# Side-chain replacements in a minibinder against rice replication protein A 14 kDa subunit

A binder to this site on the replication protein A 14 kDa subunit from Oryza had to cover hydrophobic side chains while accommodating the charged groups beside them. Excluding water favors the first task but makes the second costly, unless the charges find new partners. All structures and outcomes described here were predicted by computation, and none was measured in an experiment.

Target sequence: MDTSGPAAFVNGEILKMFVGRRVRTVVQAQREEGGLLIGQSTDGHQLTIKGASGAPMSHYVEIIGIAEPNQAIRAEVCTDFGENFDPAPFNGLCKLANGQMKDLFL

Starting 80-residue binder: MKTYKLTVRKDGKVYEAIVEFESEETIINFISLAAYGLLGVYVSKFLVIKAEDGRFTAYPKDPDYDPDDPNEILVIVEEL

Predicted complex (target, then binder):
């Protein structure tokens, strides 16, 4: 199997606590600048996704990658969820996965 | 905003948590996200059944799903 370790579910609020770790998050694509994907996290933060391009604007994209400082992620895997993703419960999932149910999601 | 007990059965183990949701639509969308997080990118949508008492029971929409197998995934959301 391909991954060397688990990817933590994060949103914009907690991404800074995971710098250097593999994370899993969802952003809505806003624009692309110089090969960087600029997107909005499910809790409203602007994230910079390095190494991801071609995402359709307004689509929700799942990013698995390595968290970096300044609200950035170096992408390893990007998955297009389309426009019909409901972002509201994702923040609750992040809390459960890092708290009460972390054994379930590891 | 109401308080619920979330119960997840996976791989023969049962997990429980106290959660809050604003609406029934949010519960359904949460169950779909939890199924994705538990089953990966090949997750089928869950069949979600709401009882008259407001309890939600969800399991994969899969013709090979075996309800008698304790290793099959099951999600229950019930109001406290």
């Amino acid at each position: 199997m391909d991954t060397s370790g688990p990817a933590a579910f994060v949103n914009g609020e907690i991404l800074k606590m995971f710098v250097g770790r593999r994370v899993r998050t969802v952003v809505q694509a806003q624009r692309e600048e110089g090969g960087l994907l600029i997107g909005q996290s499910t809790d409203g933060h602007q994230l910079t996704i390095k190494g991801a391009s071609g995402a359709p604007m307004s689509h929700y994209v799942e990013i698995i990658g390595i968290a970096e400082p300044n609200q950035a992620i170096r992408a390893e895997v990007c998955t297009d969820f389309g426009e019909n993703f409901d972002p509201a419960p994702f923040n609750g999932l992040c809390k459960l996965a890092n708290g009460q149910m972390k054994d379930l999601f590891l | 905003m109401k308080t619920y007990k979330l119960t997840v059965r996976k791989d023969g183990k049962v997990y429980e948590a106290i959660v809050e949701f604003e609406s029934e639509e949010t519960i359904i969308n949460f169950i779909s996200l939890a199924a994705y997080g538990l089953l990966g990118v090949y997750v089928s949508k869950f069949l979600v059944i709401k009882a008259e008492d407001g309890r939600f029971t969800a399991y994969p929409k899969d013709p090979d799903y075996d309800p008698d197998d304790p290793n099959e995934i099951l999600v229950i959301v019930e109001e406290l």

Initially, the binder's first two strands lay against target L96, Q100, M101, D103 and L104. Its first helix covered target F85, P89, F90 and L93 and reached the charged target residues R24, E62 and D86. Each variant was made from, and compared with, the best design up to that point, called the template.

## Y15K

Binder Y15, in the second strand, rested against target M101, D103 and L104. Its replacement by lysine was expected to enhance affinity, and the variant became the template. K15 kept both hydrophobic contacts and formed a salt bridge with target D103. Lysine probably suited this border because it combines a hydrocarbon stem with a positive tip.

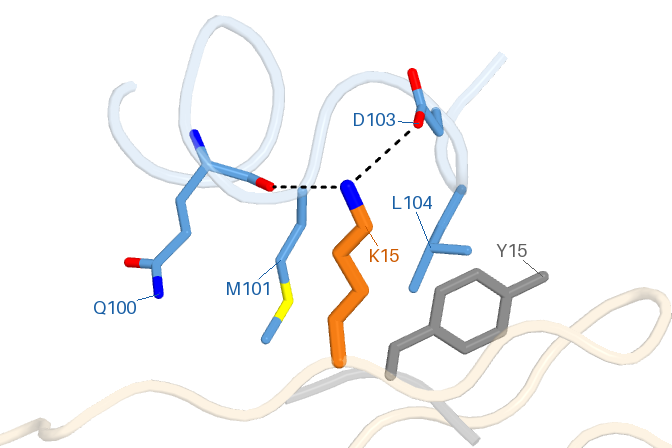
Y15K beside target Q100, M101, D103 and L104, with the old side chain in gray, the new one in orange and target residues in blue. Throughout, dashed lines are the polar contacts of just the one model drawn; some don't hold up in repeat predictions, and the text doesn't count them.

## F30R

In the binder's first helix, F30 covered target P89, L93 and L96. Arginine here was expected to reduce affinity greatly and was not retained. No reliable binding arrangement emerged, plausibly because a charged group was poorly accommodated on this nonpolar patch.

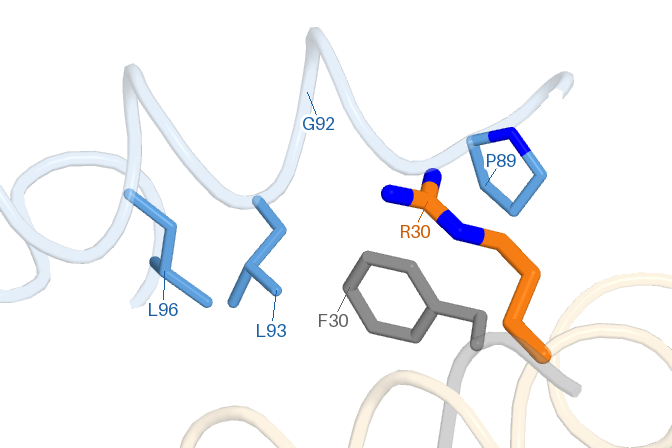
F30R with target P89, G92, L93 and L96.

## N29Q

The helical binder residue N29 only grazed target D86 and P89. Lengthening it to glutamine was expected to enhance affinity, and the replacement was kept. Q29 lay against target F85 and D86 and hydrogen-bonded to the latter's backbone, suggesting that the extra methylene brought the amide within reach. The binder's K15 salt bridge was absent from this model.

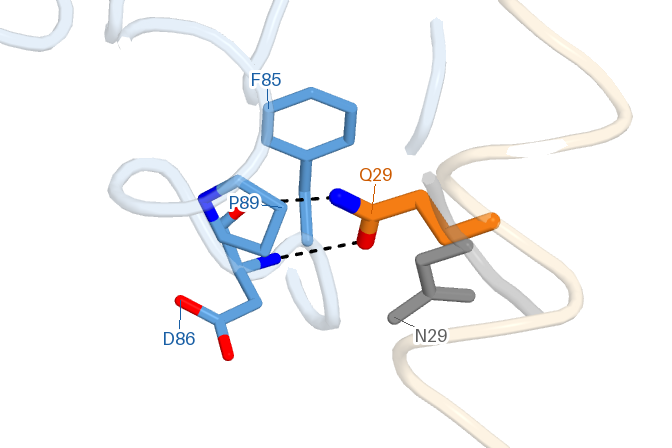
N29Q with target F85, D86 and P89.

## L6F

Binder L6, in the first strand, touched target M101. With phenylalanine, predicted affinity was about the same, and the template stood. The ring also reached target L96, but this added contact brought no evident benefit.

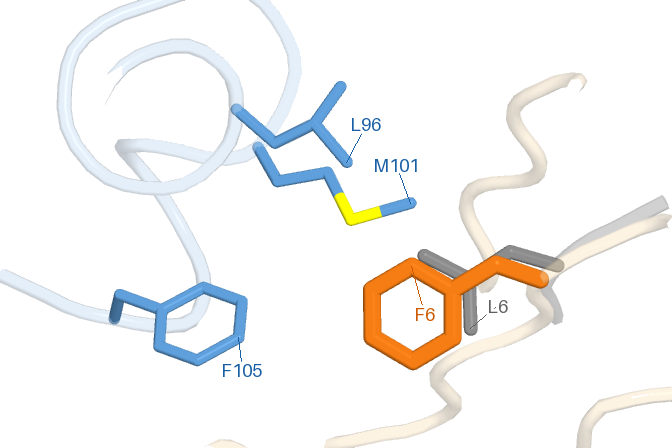
L6F near target L96, M101 and F105.

## T26S and Y36S

Two binder helix residues became serine: T26, which hydrogen-bonded to target D86 and touched target P89, and Y36, which leaned on target R24. Together the replacements were expected to enhance affinity, and both were carried forward. S26 kept the bond to target D86, while S36 and the backbone of binder V41 formed hydrogen bonds with target R24. Better polar pairing around the arginine may have helped, although neither replacement was tested alone.

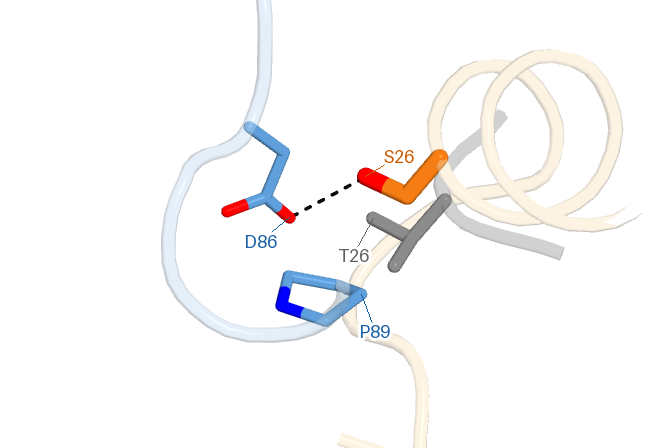
T26S with target D86 and P89.

## V8F

From the binder's first strand, V8 contacted target M101, L104 and F105. Phenylalanine was expected to reduce affinity, so valine stayed. The ring met the same partners, while binder L6 lost target M101 and binder A34 lost target F105. Its bulk may have displaced these neighbors.

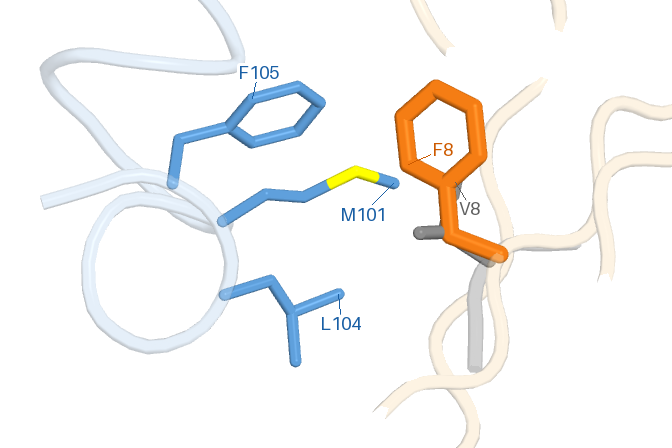
V8F among target M101, L104 and F105.

## F30D and L38M

Aspartate replaced binder F30, which lay on target P89 and L93, and methionine replaced binder L38, which met target L104 and F105. This pair of helix replacements was expected to reduce affinity sharply and was discarded. The binder could not be placed with confidence. As with F30R, charge on a hydrophobic patch was the likely cause, leaving the effect of L38M unknown.

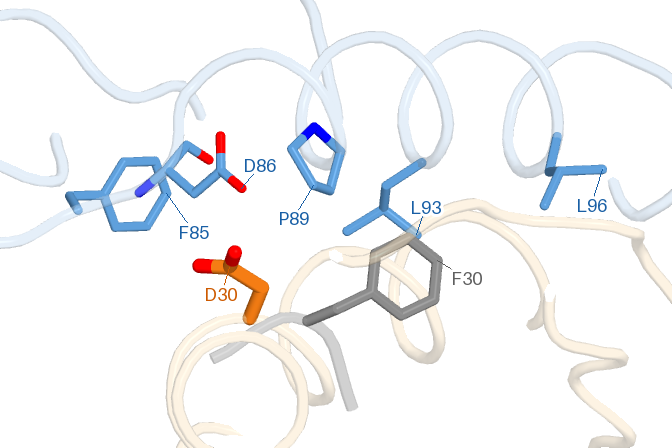
F30D, with the variant laid onto the earlier design's pose, near target F85, D86, P89, L93 and L96.

## G40Y

The binder loop residue G40 hydrogen-bonded through its backbone to target T3. Tyrosine left expected affinity essentially unchanged and was not adopted. Y40 added a backbone bond with target T3 and touched target G5 and P6, but contacts with this possibly flexible terminal segment seemed to be worth little.

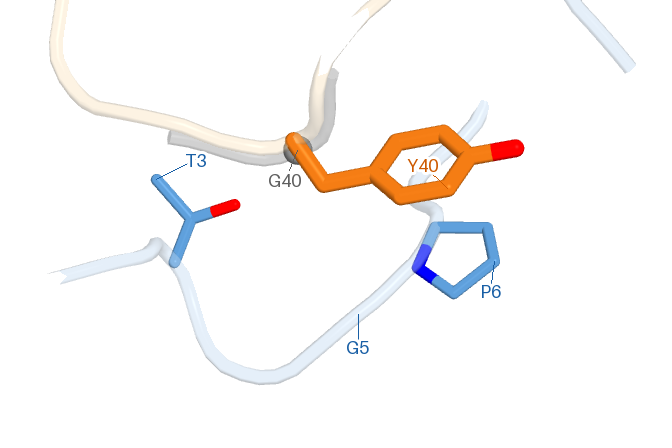
G40Y beside target T3, G5 and P6.

## F30E and G40L

This variant placed glutamate at binder F30, over target P89 and L93, and leucine at binder G40, the backbone partner of target T3. A large reduction in affinity was expected, and the template was kept. E30 merely brushed target M101, and L40 found no stable partner. The result again suggested that position 30 did not tolerate charge, though G40L may have contributed.

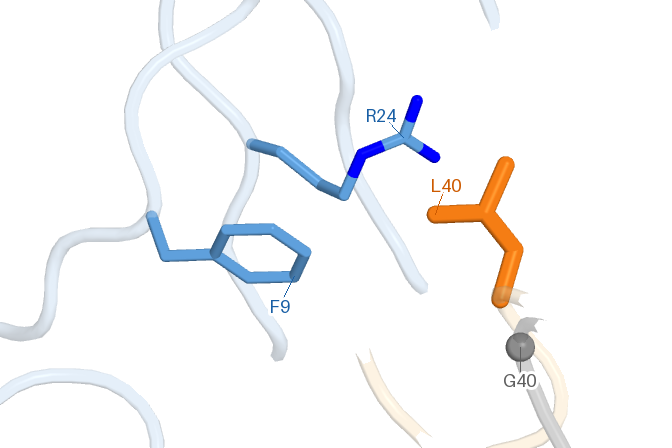
G40L, with the old binder laid onto the new pose, near target F9 and R24.

## F21I and E25R

Binder F21, a second-strand residue touching target P89, became isoleucine, and binder E25, a helix residue scarcely reaching target N84, became arginine. The combination was expected to reduce affinity and was dropped. I21 still touched target P89, and R25 hydrogen-bonded to the backbone of target N84. However, binder E22 now lay close to target D86, and repulsion between the acids may have outweighed the new bond.

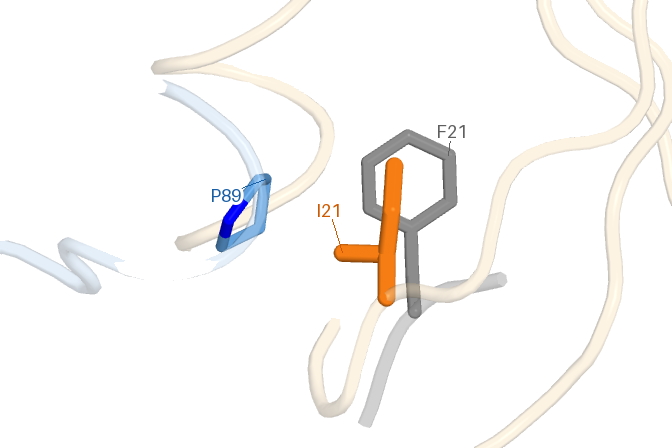
F21I beside target P89.

## V8W and Q29L

Tryptophan replaced binder V8, against target M101, L104 and F105, while leucine replaced binder Q29, which touched target F85 and bonded to the backbone of target N84 and D86. The pair was expected to reduce affinity substantially, and neither was kept. W8 additionally reached target L93 and L96, but binder L6 and A34 lost contacts, as with V8F. L29 stayed on target F85 without the hydrogen bonds. Crowding and lost polar pairing could both have contributed.

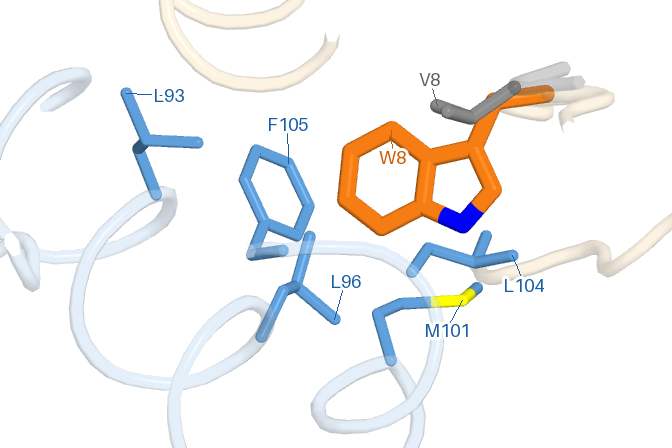
V8W with target L93, L96, M101, L104 and F105.

## A34G

Binder A34 sat in the helix against target F105. Trimming it to glycine was expected to reduce affinity, so alanine remained. G34 made only marginal contact with target L93 and F105. Removing the methyl group probably loosened the packing and may also have destabilized the helix.

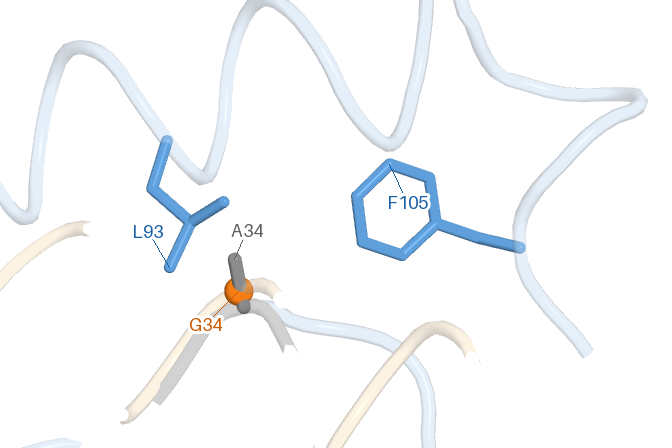
A34G near target L93 and F105.

## F30Y

Binder F30, in contact with target P89 and L93, was changed to tyrosine. No appreciable shift in affinity was predicted, and the template kept phenylalanine. Y30 held both contacts, suggesting that an uncharged aromatic ring supplied what the charged replacements had lacked.

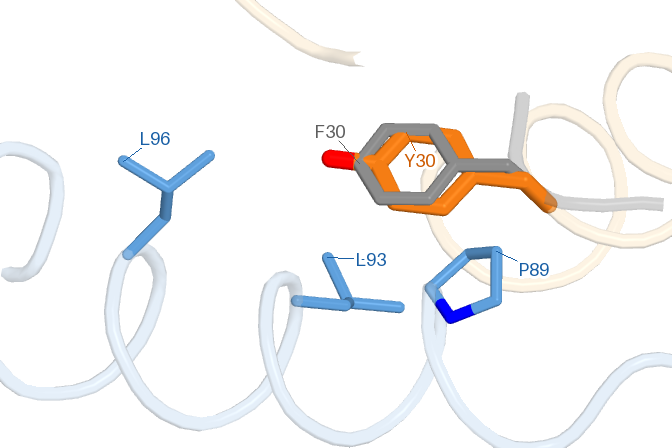
F30Y with target P89, L93 and L96.

## L33F

Further along the binder helix, L33 touched target F81 and F85. Phenylalanine was expected to enhance affinity and entered the template. F33 kept both partners and extended to target V26, E62 and F90, while binder F30 regained target L96. The larger ring probably filled this aromatic-rich region more completely.

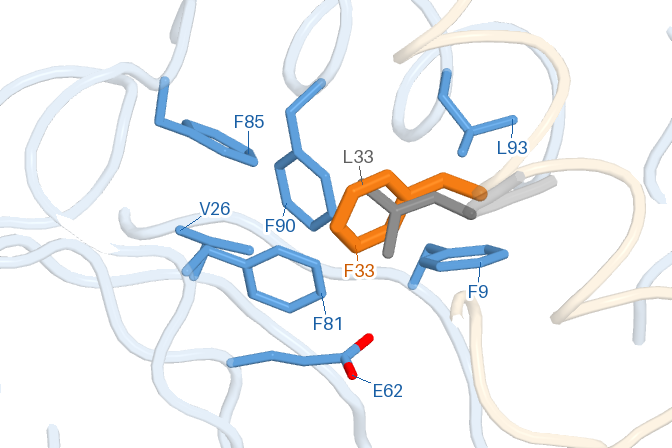
L33F among target F9, V26, E62, F81, F85, F90 and L93.

## V8L and K15R

Binder V8 and K15 became leucine and arginine, respectively. Both had touched target M101 and L104, and K15 also bonded to the backbone of target Q100 and once more paired with target D103. Expected affinity stayed about level, so the template was unchanged. L8 reached target F105 as binder A34 lost it, and R15 kept the salt bridge without the backbone bond. Gains and losses may have canceled.

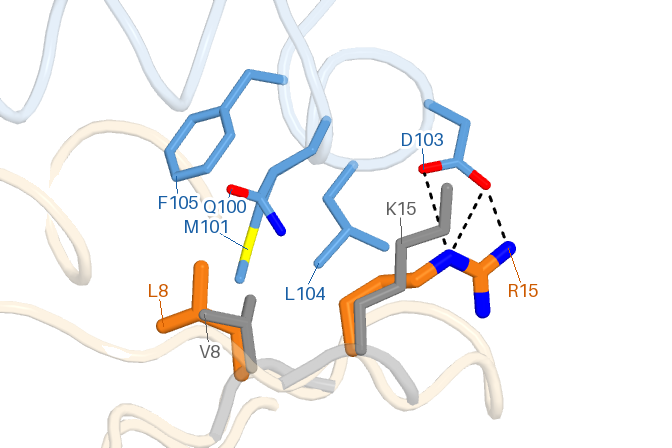
K15R and V8L with target Q100, M101, D103, L104 and F105.

## E16R and A34L

Arginine replaced binder E16, whose second-strand backbone bonded to target Q100, and leucine replaced binder A34, next to target F105. The variant was expected to bind about as well as the template and was set aside. R16 kept the backbone bond, which needs no particular side chain. L34 added target L93, so a larger residue apparently fitted, without a net benefit for the pair.

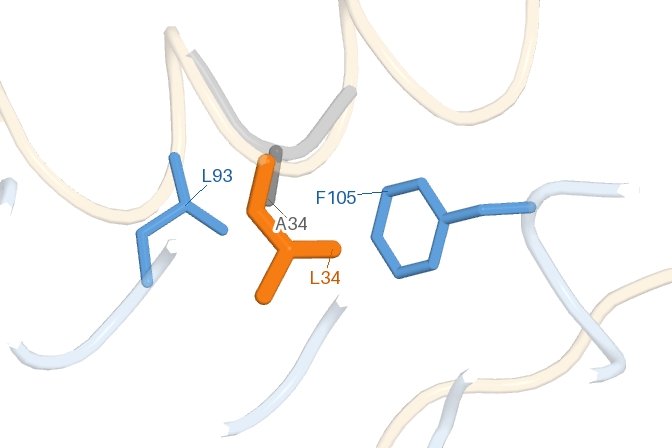
A34L near target L93 and F105.

## Q29V

Binder Q29 lay against target F85 and D86 and bonded to the latter's backbone. Substituting valine was expected to reduce affinity, and glutamine was retained. V29 touched target F85 and P89, but its side chain could not hydrogen-bond. This loss, shared with Q29L, was a likely cause, perhaps compounded by valine's low helix propensity.

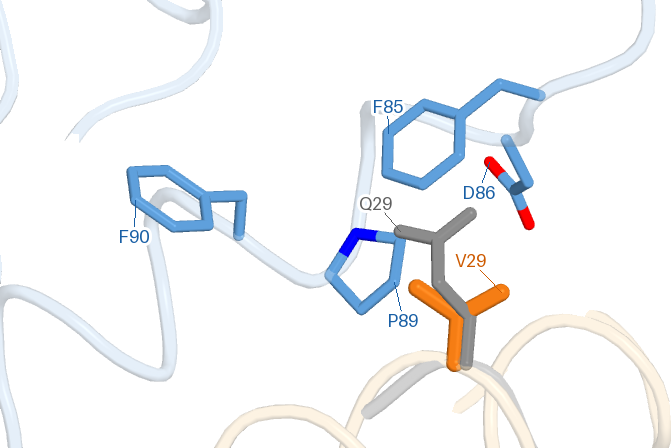
Q29V with target F85, D86, P89 and F90.

## V8L and Y42P

Binder V8, on target M101 and L104, again became leucine. Proline simultaneously replaced binder Y42, a loop residue that touched target M1, D2, T3 and V77 and bonded to the backbone of target D2. These replacements were expected to enhance affinity, and both joined the template. L8 added target F105, whereas P42 only skimmed target M1. The contacts did not readily explain the gain. Proline may have stiffened the loop, but neither replacement was tested alone.

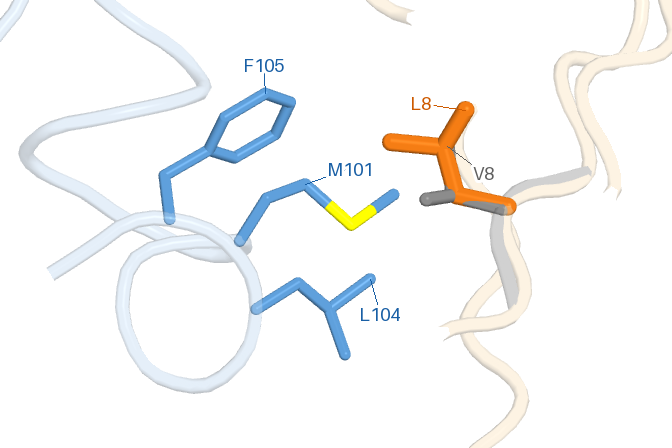
V8L among target M101, L104 and F105.

## A17L and Q29R

Binder A17, in the second strand and marginally touching target L96, Q100 and M101, became leucine, while binder Q29, the partner of target F85 and D86, became arginine. The pair was expected to reduce affinity greatly and was rejected. L17 pressed against all three neighbors, and R29 left target D86 to bond with the backbone of target N84. Either crowding under the strand or the loss of glutamine's fit could have been responsible.

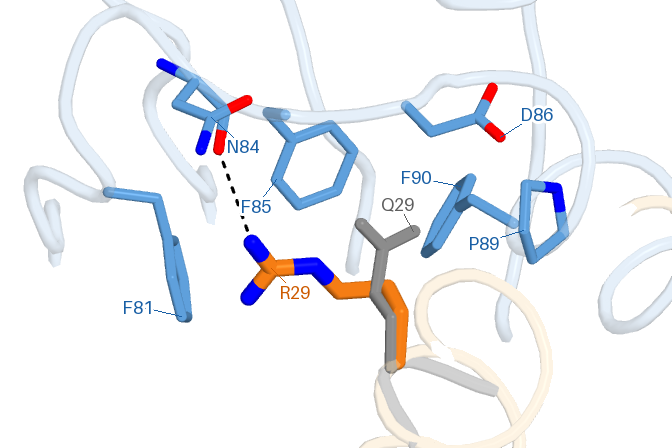
Q29R with target F81, N84, F85, D86, P89 and F90.

## The resulting design and the target's preferences

The best design carried V8L, Y15K, T26S, N29Q, L33F, Y36S and Y42P. Together these were expected to enhance affinity greatly over the starting binder, and the interface was modeled with confidence.

Final sequence: MKTYKLTLRKDGKVKEAIVEFESEESIIQFISFAASGLLGVPVSKFLVIKAEDGRFTAYPKDPDYDPDDPNEILVIVEEL

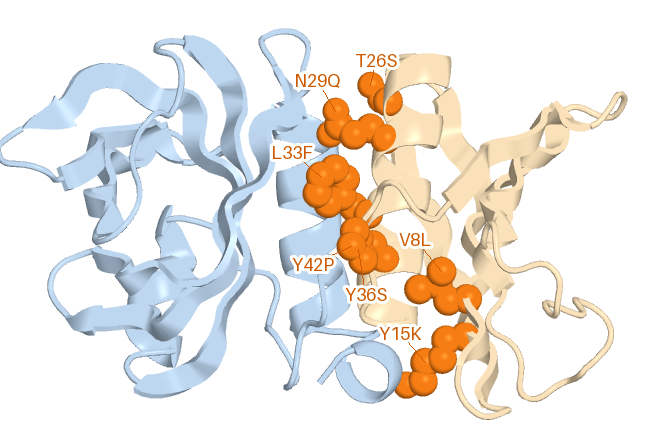
The whole final complex, with the target in pale blue, the binder in pale orange and side chains that differ from the start as orange spheres.

The predictions favored a binder helix with an aromatic center: phenylalanine or tyrosine at position 30 over target P89 and L93, and phenylalanine at 33 against target V26, F81, F85 and F90. Nearby, they favored a moderately sized aliphatic residue at binder position 8, which shared target L104 and F105 with binder L38. At the polar border, they favored glutamine at 29 for the backbone of target D86 and a long, positive side chain at 15 beside target D103. Serines at 26 and 36, bonding to target D86 and R24, were supported only as a pair, as were leucine at 8 and proline at 42.

The predictions disfavored charge at binder position 30, aromatic bulk at 8, glycine at 34 and giving up glutamine at 29. Extra contacts from larger residues at 6 or 40 brought no expected gain, suggesting that matching the local chemistry mattered more than simply touching more of the target.